# Minibinder edits against a bacterial PIN family protein

The target is a putative toxin-antitoxin system toxin component of the PIN family, from bacteria.

Target sequence: MRTLVLDTNVLVSGILSEHGPPGWIVDLVMARELATAYDSRIIAEYRDVLARTELKLSPERVNRVLFAIQDAGVLVTPLPWPVALPDADDEPFLASAKAAGAPLVTGNLRHYPTASRCGVTVLSPRQFLETLRDRPGGQRGPGAGDMR

Starting binder, the first reference: SKEKKKLLKELEKLLKEFKKLNKKIKKGKDDAKKELKKVKKKMLKVLKKLAKVIEGSVVADILEDFVEMKGEDDIIYAEFMIDFSEKIIEILSN

This is the structural model for those sequences.
């Protein structure tokens, strides 16, 4: 089972829109086919953002998503990040990805400049889904062209 | 706000046009792809303006991230664009 760190923007976009790569990733998390890695700061941010009333999300759906993240997920305790980021609030996502040995999946790669990634693989939602298609044992057949 | 409502009306108009073009592409009318990309760019500009008008909200942050998200397959990302735009209109209209 693949492990990833989800940037909040991917989680929220995937909940808001069932079509497209963020939505497909959230579906896999809900099905327990992907494991999320997170620290205490990340899960608190998910809870805070998803509870915002202007998003008009049902409390039942938010609770189901947060439960799925924690039920199949990996809680990590990362080390402090050694390089400054454009937004210091993004540090938990890189640090947790490093601690878990997992890619960080984000809708905005500009938040994570290449020089600040310190060996963490940072992917767009589409790029991440392509890695699932290309993995030995994770691919069910030669239908790989449809996800490009 | 009046500027928000103006931008939402513009987004609704562009979304209708985008849906028509997407239907043509699904029917094999590949020559509609250039116009779809033009309408997509206009929609992204409207979404960016909306983010500025509602700056400071969680919805503004979501809009900014969506505008920066890359999509290379216009058919796959066309459904994403439609679905996201409909949700944003729903959220911001009330």
């Amino acid at each position: 089972m693949r492990t990833l760190v989800l940037d909040t923007n991917v989680l929220v976009s995937g909940i808001l829109s069932e079509h497209g790569p963020p939505g497909w990733i959230v579906d896999l998390v809900m099905a327990r086919e992907l494991a999320t890695a997170y620290d205490s700061r990340i899960i608190a941010e998910y809870r805070d953002v998803l509870a915002r009333t202007e998003l008009k999300l049902s409390p039942e759906r938010v609770n189901r998503v947060l439960f799925a993240i924690q039920d199949a997920g990996v809680l990590v305790t990362p080390l402090p990040w050694p390089v400054a980021l454009p937004d210091a609030d993004d540090e938990p996502f890189l640090a947790s990805a490093k601690a878990a040995g997992a890619p960080l999946v984000t809708g905005n790669l500009r938040h994570y400049p290449t020089a600040s990634r310190c060996g963490v693989t940072v992917l767009s939602p589409r790029q991440f889904l392509e890695t699932l298609r290309d993995r030995p044992g994770g691919q069910r057949g030669p239908g790989a062209g449809d996800m490009r | 706000s009046k500027e928000k409502k103006k931008l939402l009306k513009e987004l609704e108009k562009l979304l209708k046009e985008f849906k028509k073009l997407n239907k043509k592409i699904k029917k094999g009318k590949d020559d509609a792809k250039k116009e779809l990309k033009k309408v997509k760019k206009k929609m992204l500009k409207v979404l960016k303006k909306l983010a500025k008008v509602i700056e400071g909200s969680v919805v503004a942050d979501i809009l900014e991230d969506f505008v920066e998200m890359k999509g290379e397959d216009d058919i796959i990302y066309a459904e994403f664009m439609i679905d996201f735009s409909e949700k944003i209109i729903e959220i911001l209209s009330n």

Nothing here is measured: every structure and outcome is a prediction.

## Helices 3 and 4

Trial 1: once V58A+D83M+I91Y is made, the binder is predicted to grip far more loosely than the reference. No reliable pose emerges. In the reference, binder V58 and I91 both touch target L55, while binder D83 hydrogen-bonds to target S17 and H19 and the E18 and H19 backbone. Methionine cannot reproduce that network, though any of the edits could be responsible.

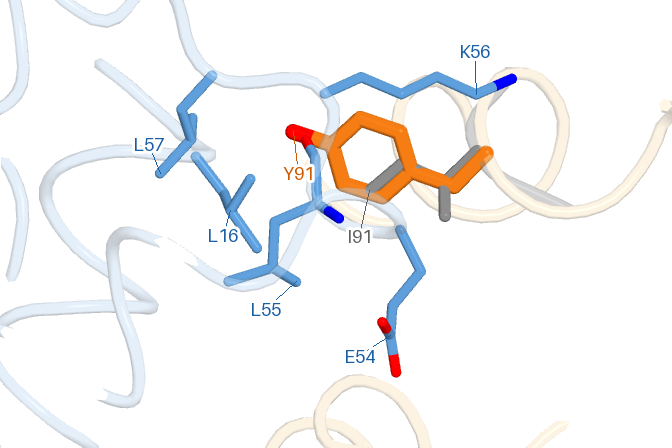
I91Y overlaid on the reference pose near target L16, L55 and K56, with the old side chain gray, the new one orange and target residues blue. Throughout, dashed lines are the polar contacts of just the one model drawn; only those that persist from model to model count as bonds in the text.

Trial 2, E68D+D83Y: predicted binding drops sharply, again without a dependable pose. Aspartate may be too short for binder E68's salt bridge to target R110, and tyrosine is probably too bulky for D83's polar niche.

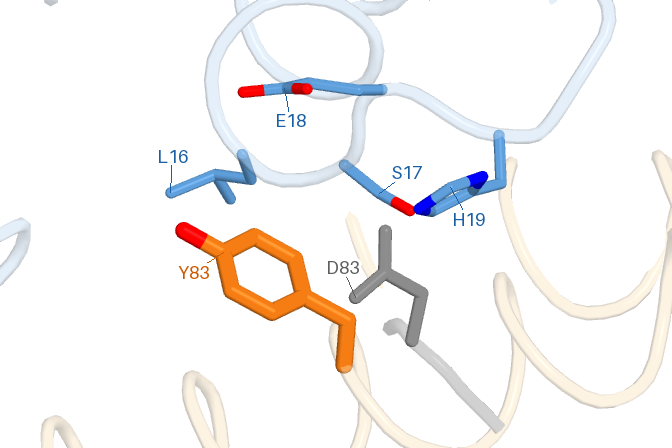
D83Y beside target S17, E18 and H19.

Trial 3: with I54V+Y77H+F80T in the sequence, predicted affinity is lower. Binder F80 lies across target S17, G20, P21 and P22, whereas threonine reaches only H19. Histidine gives up Y77's packing on target P21 and R126, and binder position 54 makes no steady contact either way. Lost nonpolar surface is a plausible cause.

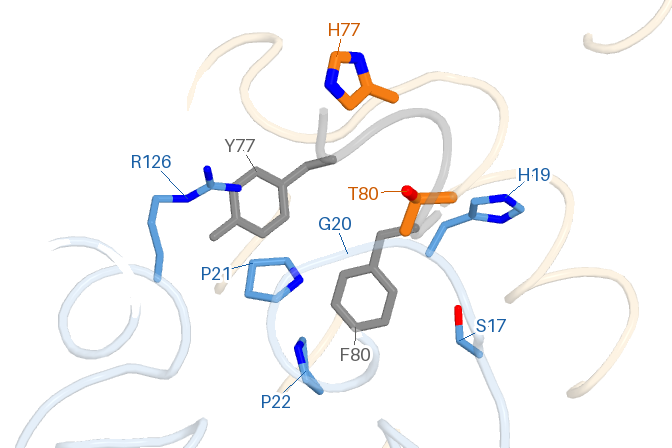
F80T and Y77H near target H19, P21, P22 and R126.

Trial 4: given S57T+F80I+I91L, the model expects improved binding, and this becomes the reference. Binder I80 covers just target H19 and G20, so an aromatic ring is not essential there. L91 keeps target L16 and L55, trading a backbone hydrogen bond to K56 for packing, while T57 still only grazes target E54. Binder I62 gains target N9 and S13 as D65 loses N9. The hydrophobic side chains may fit better, but no edit can be credited alone.

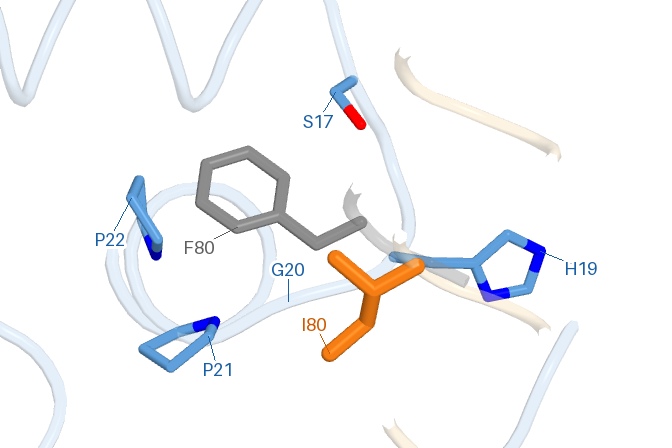
F80I beside target H19, G20 and P21.

## Helix 3 and its flanking loops

Trial 5: the I62V+K70E variant is a stronger predicted binder and takes over as the reference. Binder V62 keeps target V12 and S13 and releases N9. Position 70 only skims target R126, but replacing a positive charge with a negative one may suit that arginine. Binder Y77 also gains packing on R126, and M69 on target G107.

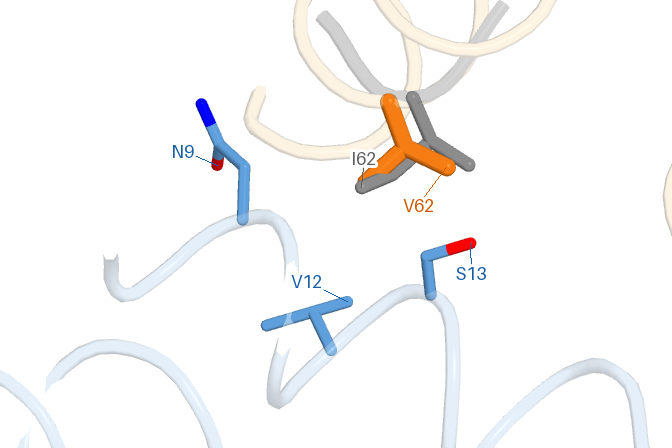
I62V against target N9, V12 and S13.

Trial 6: once M69F+N94Q is made, the predicted grip is looser. Phenylalanine keeps target P125 but exchanges G107 for S124, while binder position 94 remains marginal to target K56. Flexible methionine may follow this surface better than a rigid ring.

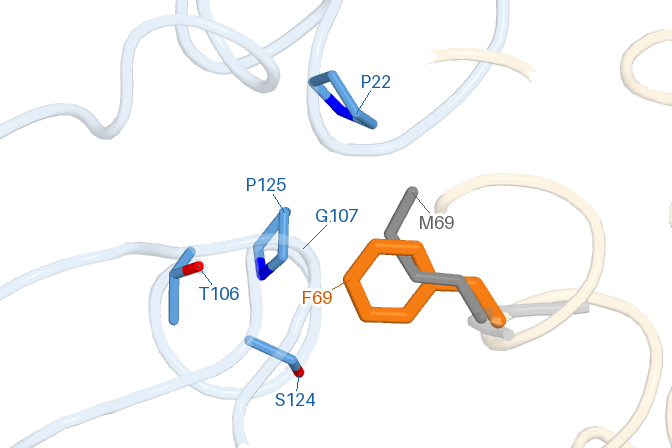
M69F near target G107, S124 and P125.

Trial 7, V59I+E68Q+M81V: predicted binding stays about level, and the reference stands. Binder I59 rests on target E54 as valine does, and position 81 has no steady contact. Glutamine turns the salt bridge with target R110 into a hydrogen bond, suggesting that the charge at binder 68 is dispensable.

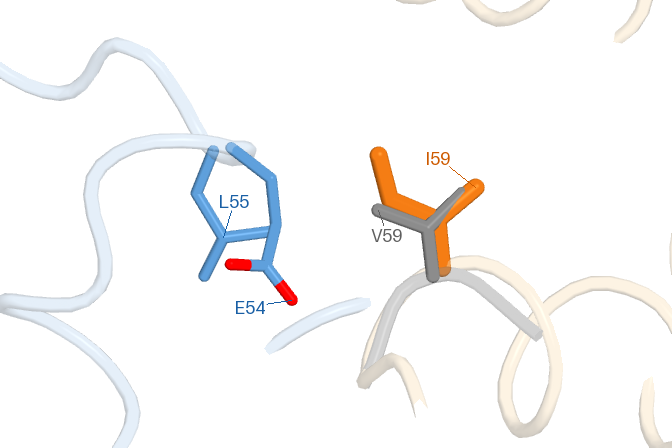
V59I beside target E54 and L55.

Trial 8: with T57S+V58I+E70H in place, computed affinity is lower. Binder I58 keeps valine's contacts with target V12, V49 and L55 and adds packing on E54, while S57 stays peripheral. H70 removes the negative charge near target R126, and binder Y77 loses its packing there. Either crowding at 58 or a weaker hold on R126 could explain the result.

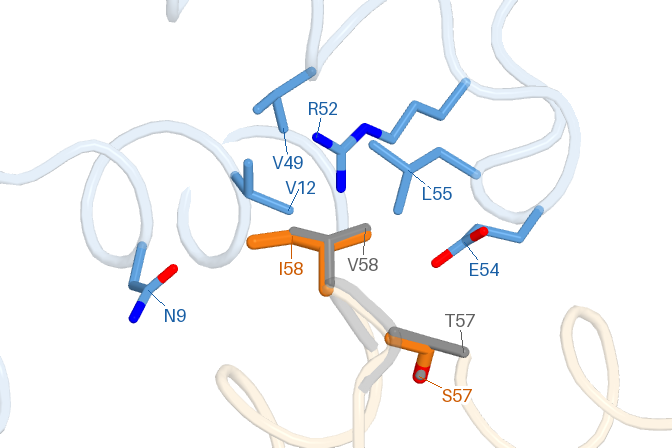
V58I and T57S near target V12, V49, E54 and L55.

## Contacts around target L16, H19 and L55

Trial 9: given V58L+E79S+D83Y, the model expects greatly diminished binding and finds no convincing pose. Binder V58 sits against a hydrophobic patch, and E79 only brushes target H19. Each variant replacing D83 has now lost its pose, which points to that residue's hydrogen bonds without isolating them.

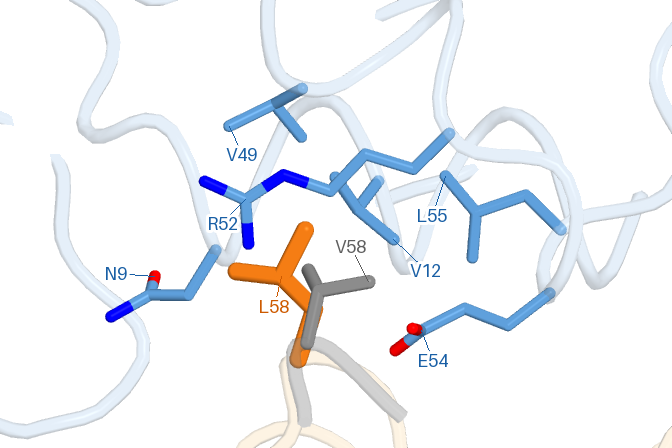
V58L among target V12, V49 and L55.

Trial 10: the D73S+K87F+N94K variant is a much weaker predicted binder, with no trustworthy placement. Serine cannot keep binder D73's salt bridge to target R126. Phenylalanine replaces K87, which leans on target L16, and K94 puts a positive charge near target K56. Their separate effects are unknown.

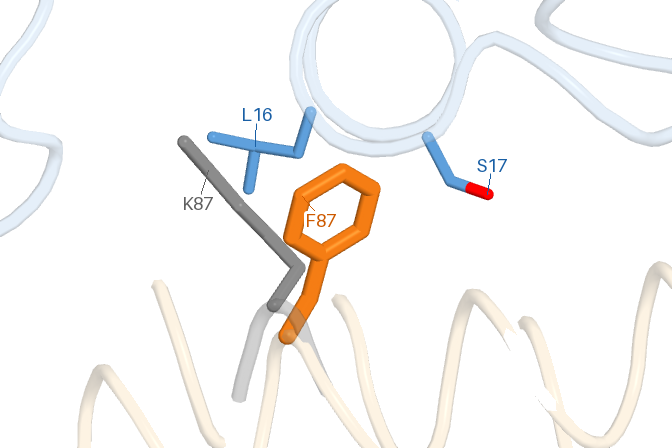
K87F beside target L16 and S17.

Trial 11: once T57V+Y77H+E79R is made, the modelled grip is far looser and the pose uncertain. Binder Y77 packs on target R126 in the reference, while T57 and E79 hardly touch the target. Y77H keeps a pose in trial 3, so the other edits, including the charge reversal near target H19, may contribute.

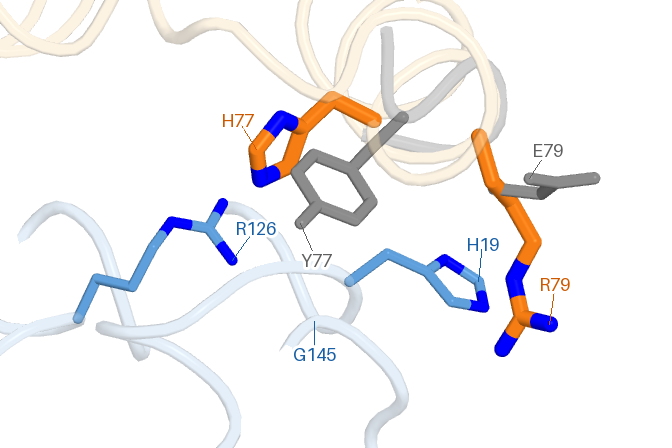
Y77H and E79R overlaid on the reference pose near target H19 and R126.

Trial 12, V58M+E70R+F84Y: predicted binding falls steeply. Binder M58 reaches target N9 but loses L55 and the backbone hydrogen bond to E54. R70 puts like charge near target R126, and binder D73's salt bridge disappears. Y84 gains a hydrogen bond to the target S13 backbone, apparently too little to compensate.

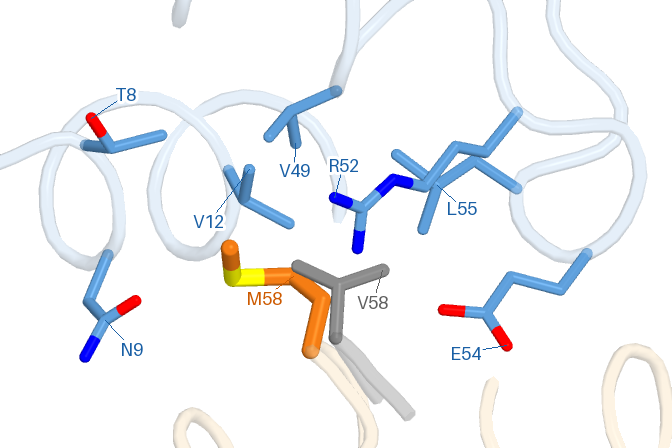
M58 in place of V58, near target N9, V12, V49 and L55.

Trial 13: with V58L+Y77F in the sequence, expected affinity is lower. Binder L58 retains target V49 and L55 but loses V12, and F77 scarcely reaches target R126. Valine's compact shape and tyrosine's hydroxyl may both matter. The pose survives, so V58L alone probably does not explain trial 9.

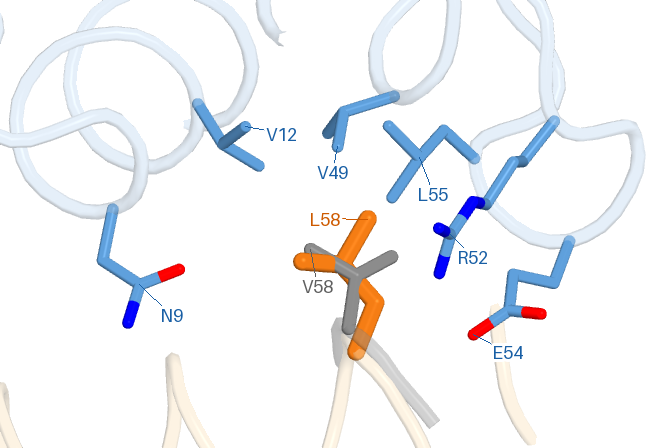
V58L beside target V12, V49, E54 and L55.

## Contacts around target G107, N108 and R126

Trial 14: given D65L+D73N+Y77N, the model expects diminished binding. Leucine removes binder D65's like-charge approach to target D7 and adds packing on N9, which looks helpful. However, the asparagines give up both the salt bridge and the packing on target R126, which probably outweighs any benefit.

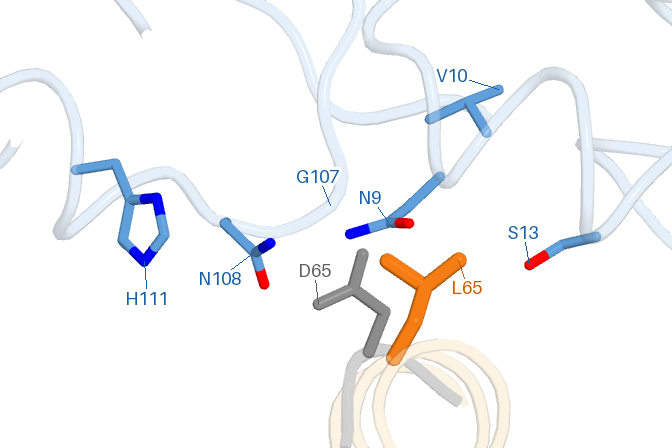
D65L near target N9, G107 and N108.

Trial 15: the D30K+V59I+M69E variant is predicted to bind about as well as the reference and is not kept. Binder E69 exchanges packing on target G107 and P125 for a salt bridge to R126, perhaps an even trade. I59 adds target L55, and binder position 30 makes no steady contact.

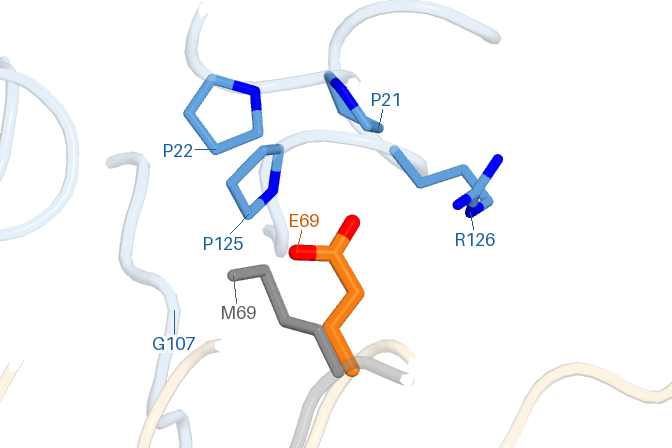
M69E near target G107, P125 and R126.

Trial 16: once D61N+E68I+A78G is made, the predicted grip is tighter, giving a new reference. Binder I68 packs on target N108 in place of the salt bridge to R110. N61 barely meets target N9, and G78 has no steady contact. Binder M69 gains target P22, and V59 a backbone hydrogen bond to target E54. Better packing may be responsible, or shedding two acidic side chains from the helix that passes target D7.

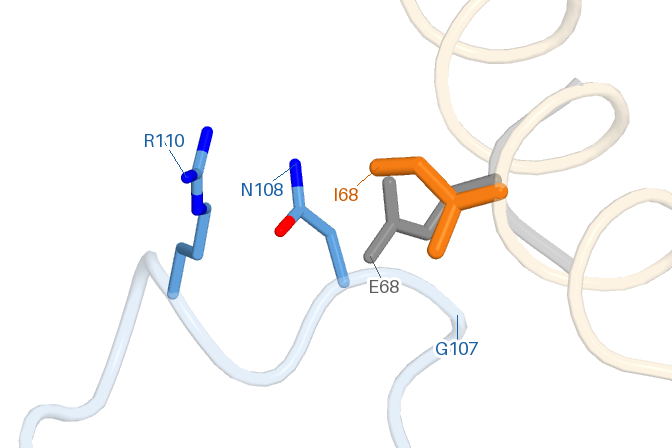
E68I beside target G107, N108 and R110.

Trial 17, A60G+I68L: predicted binding is essentially unchanged, so the reference stays. Binder L68 packs on target N108 just as isoleucine does, and position 60 has no steady contact. Either branched hydrophobic side chain seems acceptable at 68.

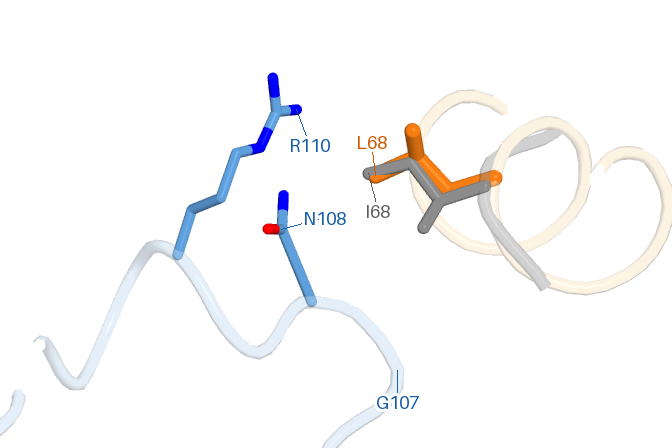
I68L beside target G107, N108 and R110.

## The whole interface

The best design comes from trial 16 and carries S57T+D61N+I62V+E68I+K70E+A78G+F80I+I91L. It is predicted to bind far better than the start, with a confidently modelled interface.

Final binder: SKEKKKLLKELEKLLKEFKKLNKKIKKGKDDAKKELKKVKKKMLKVLKKLAKVIEGTVVANVLEDFVIMEGEDDIIYGEIMIDFSEKIIELLSN

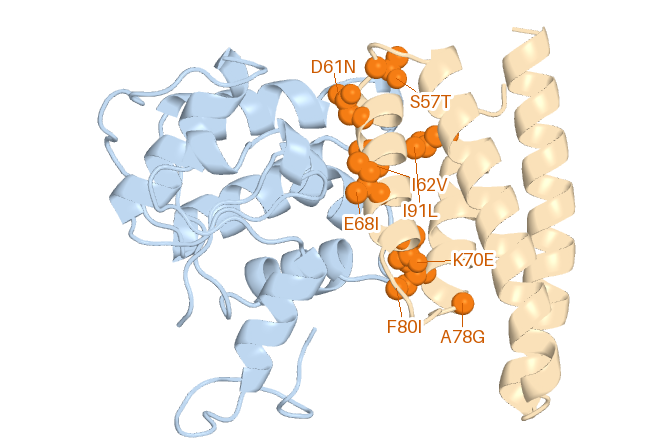
The final complex, with the target pale blue, the binder pale orange and side chains that differ from the start as orange spheres.

Every trial combines edits, so preferences at single positions are inferences. The predictions favor compact hydrophobic side chains on binder helix 3: valine at 58 against target V12, V49 and L55, valine at 62 against V12 and S13, and isoleucine or leucine at 68 against N108. Binder 69 suits methionine on target P22, G107 and P125, with glutamate tolerated.

On helix 4, they favor aspartate at 83 for hydrogen bonds to the target's S17–H19 loop, isoleucine at 80 over target G20, and leucine at 91 on target L16 and L55, with binder K87 also resting on L16. Target R126 appears to want binder D73 for a salt bridge, Y77 for packing and an acidic neighbor at 70.

The predictions argue against replacing binder V58, Y77 or D83, removing the charge at 73, or placing phenylalanine at 69 or arginine at 70. They also give no reason to protect every salt bridge, since the best design does without the one to target R110.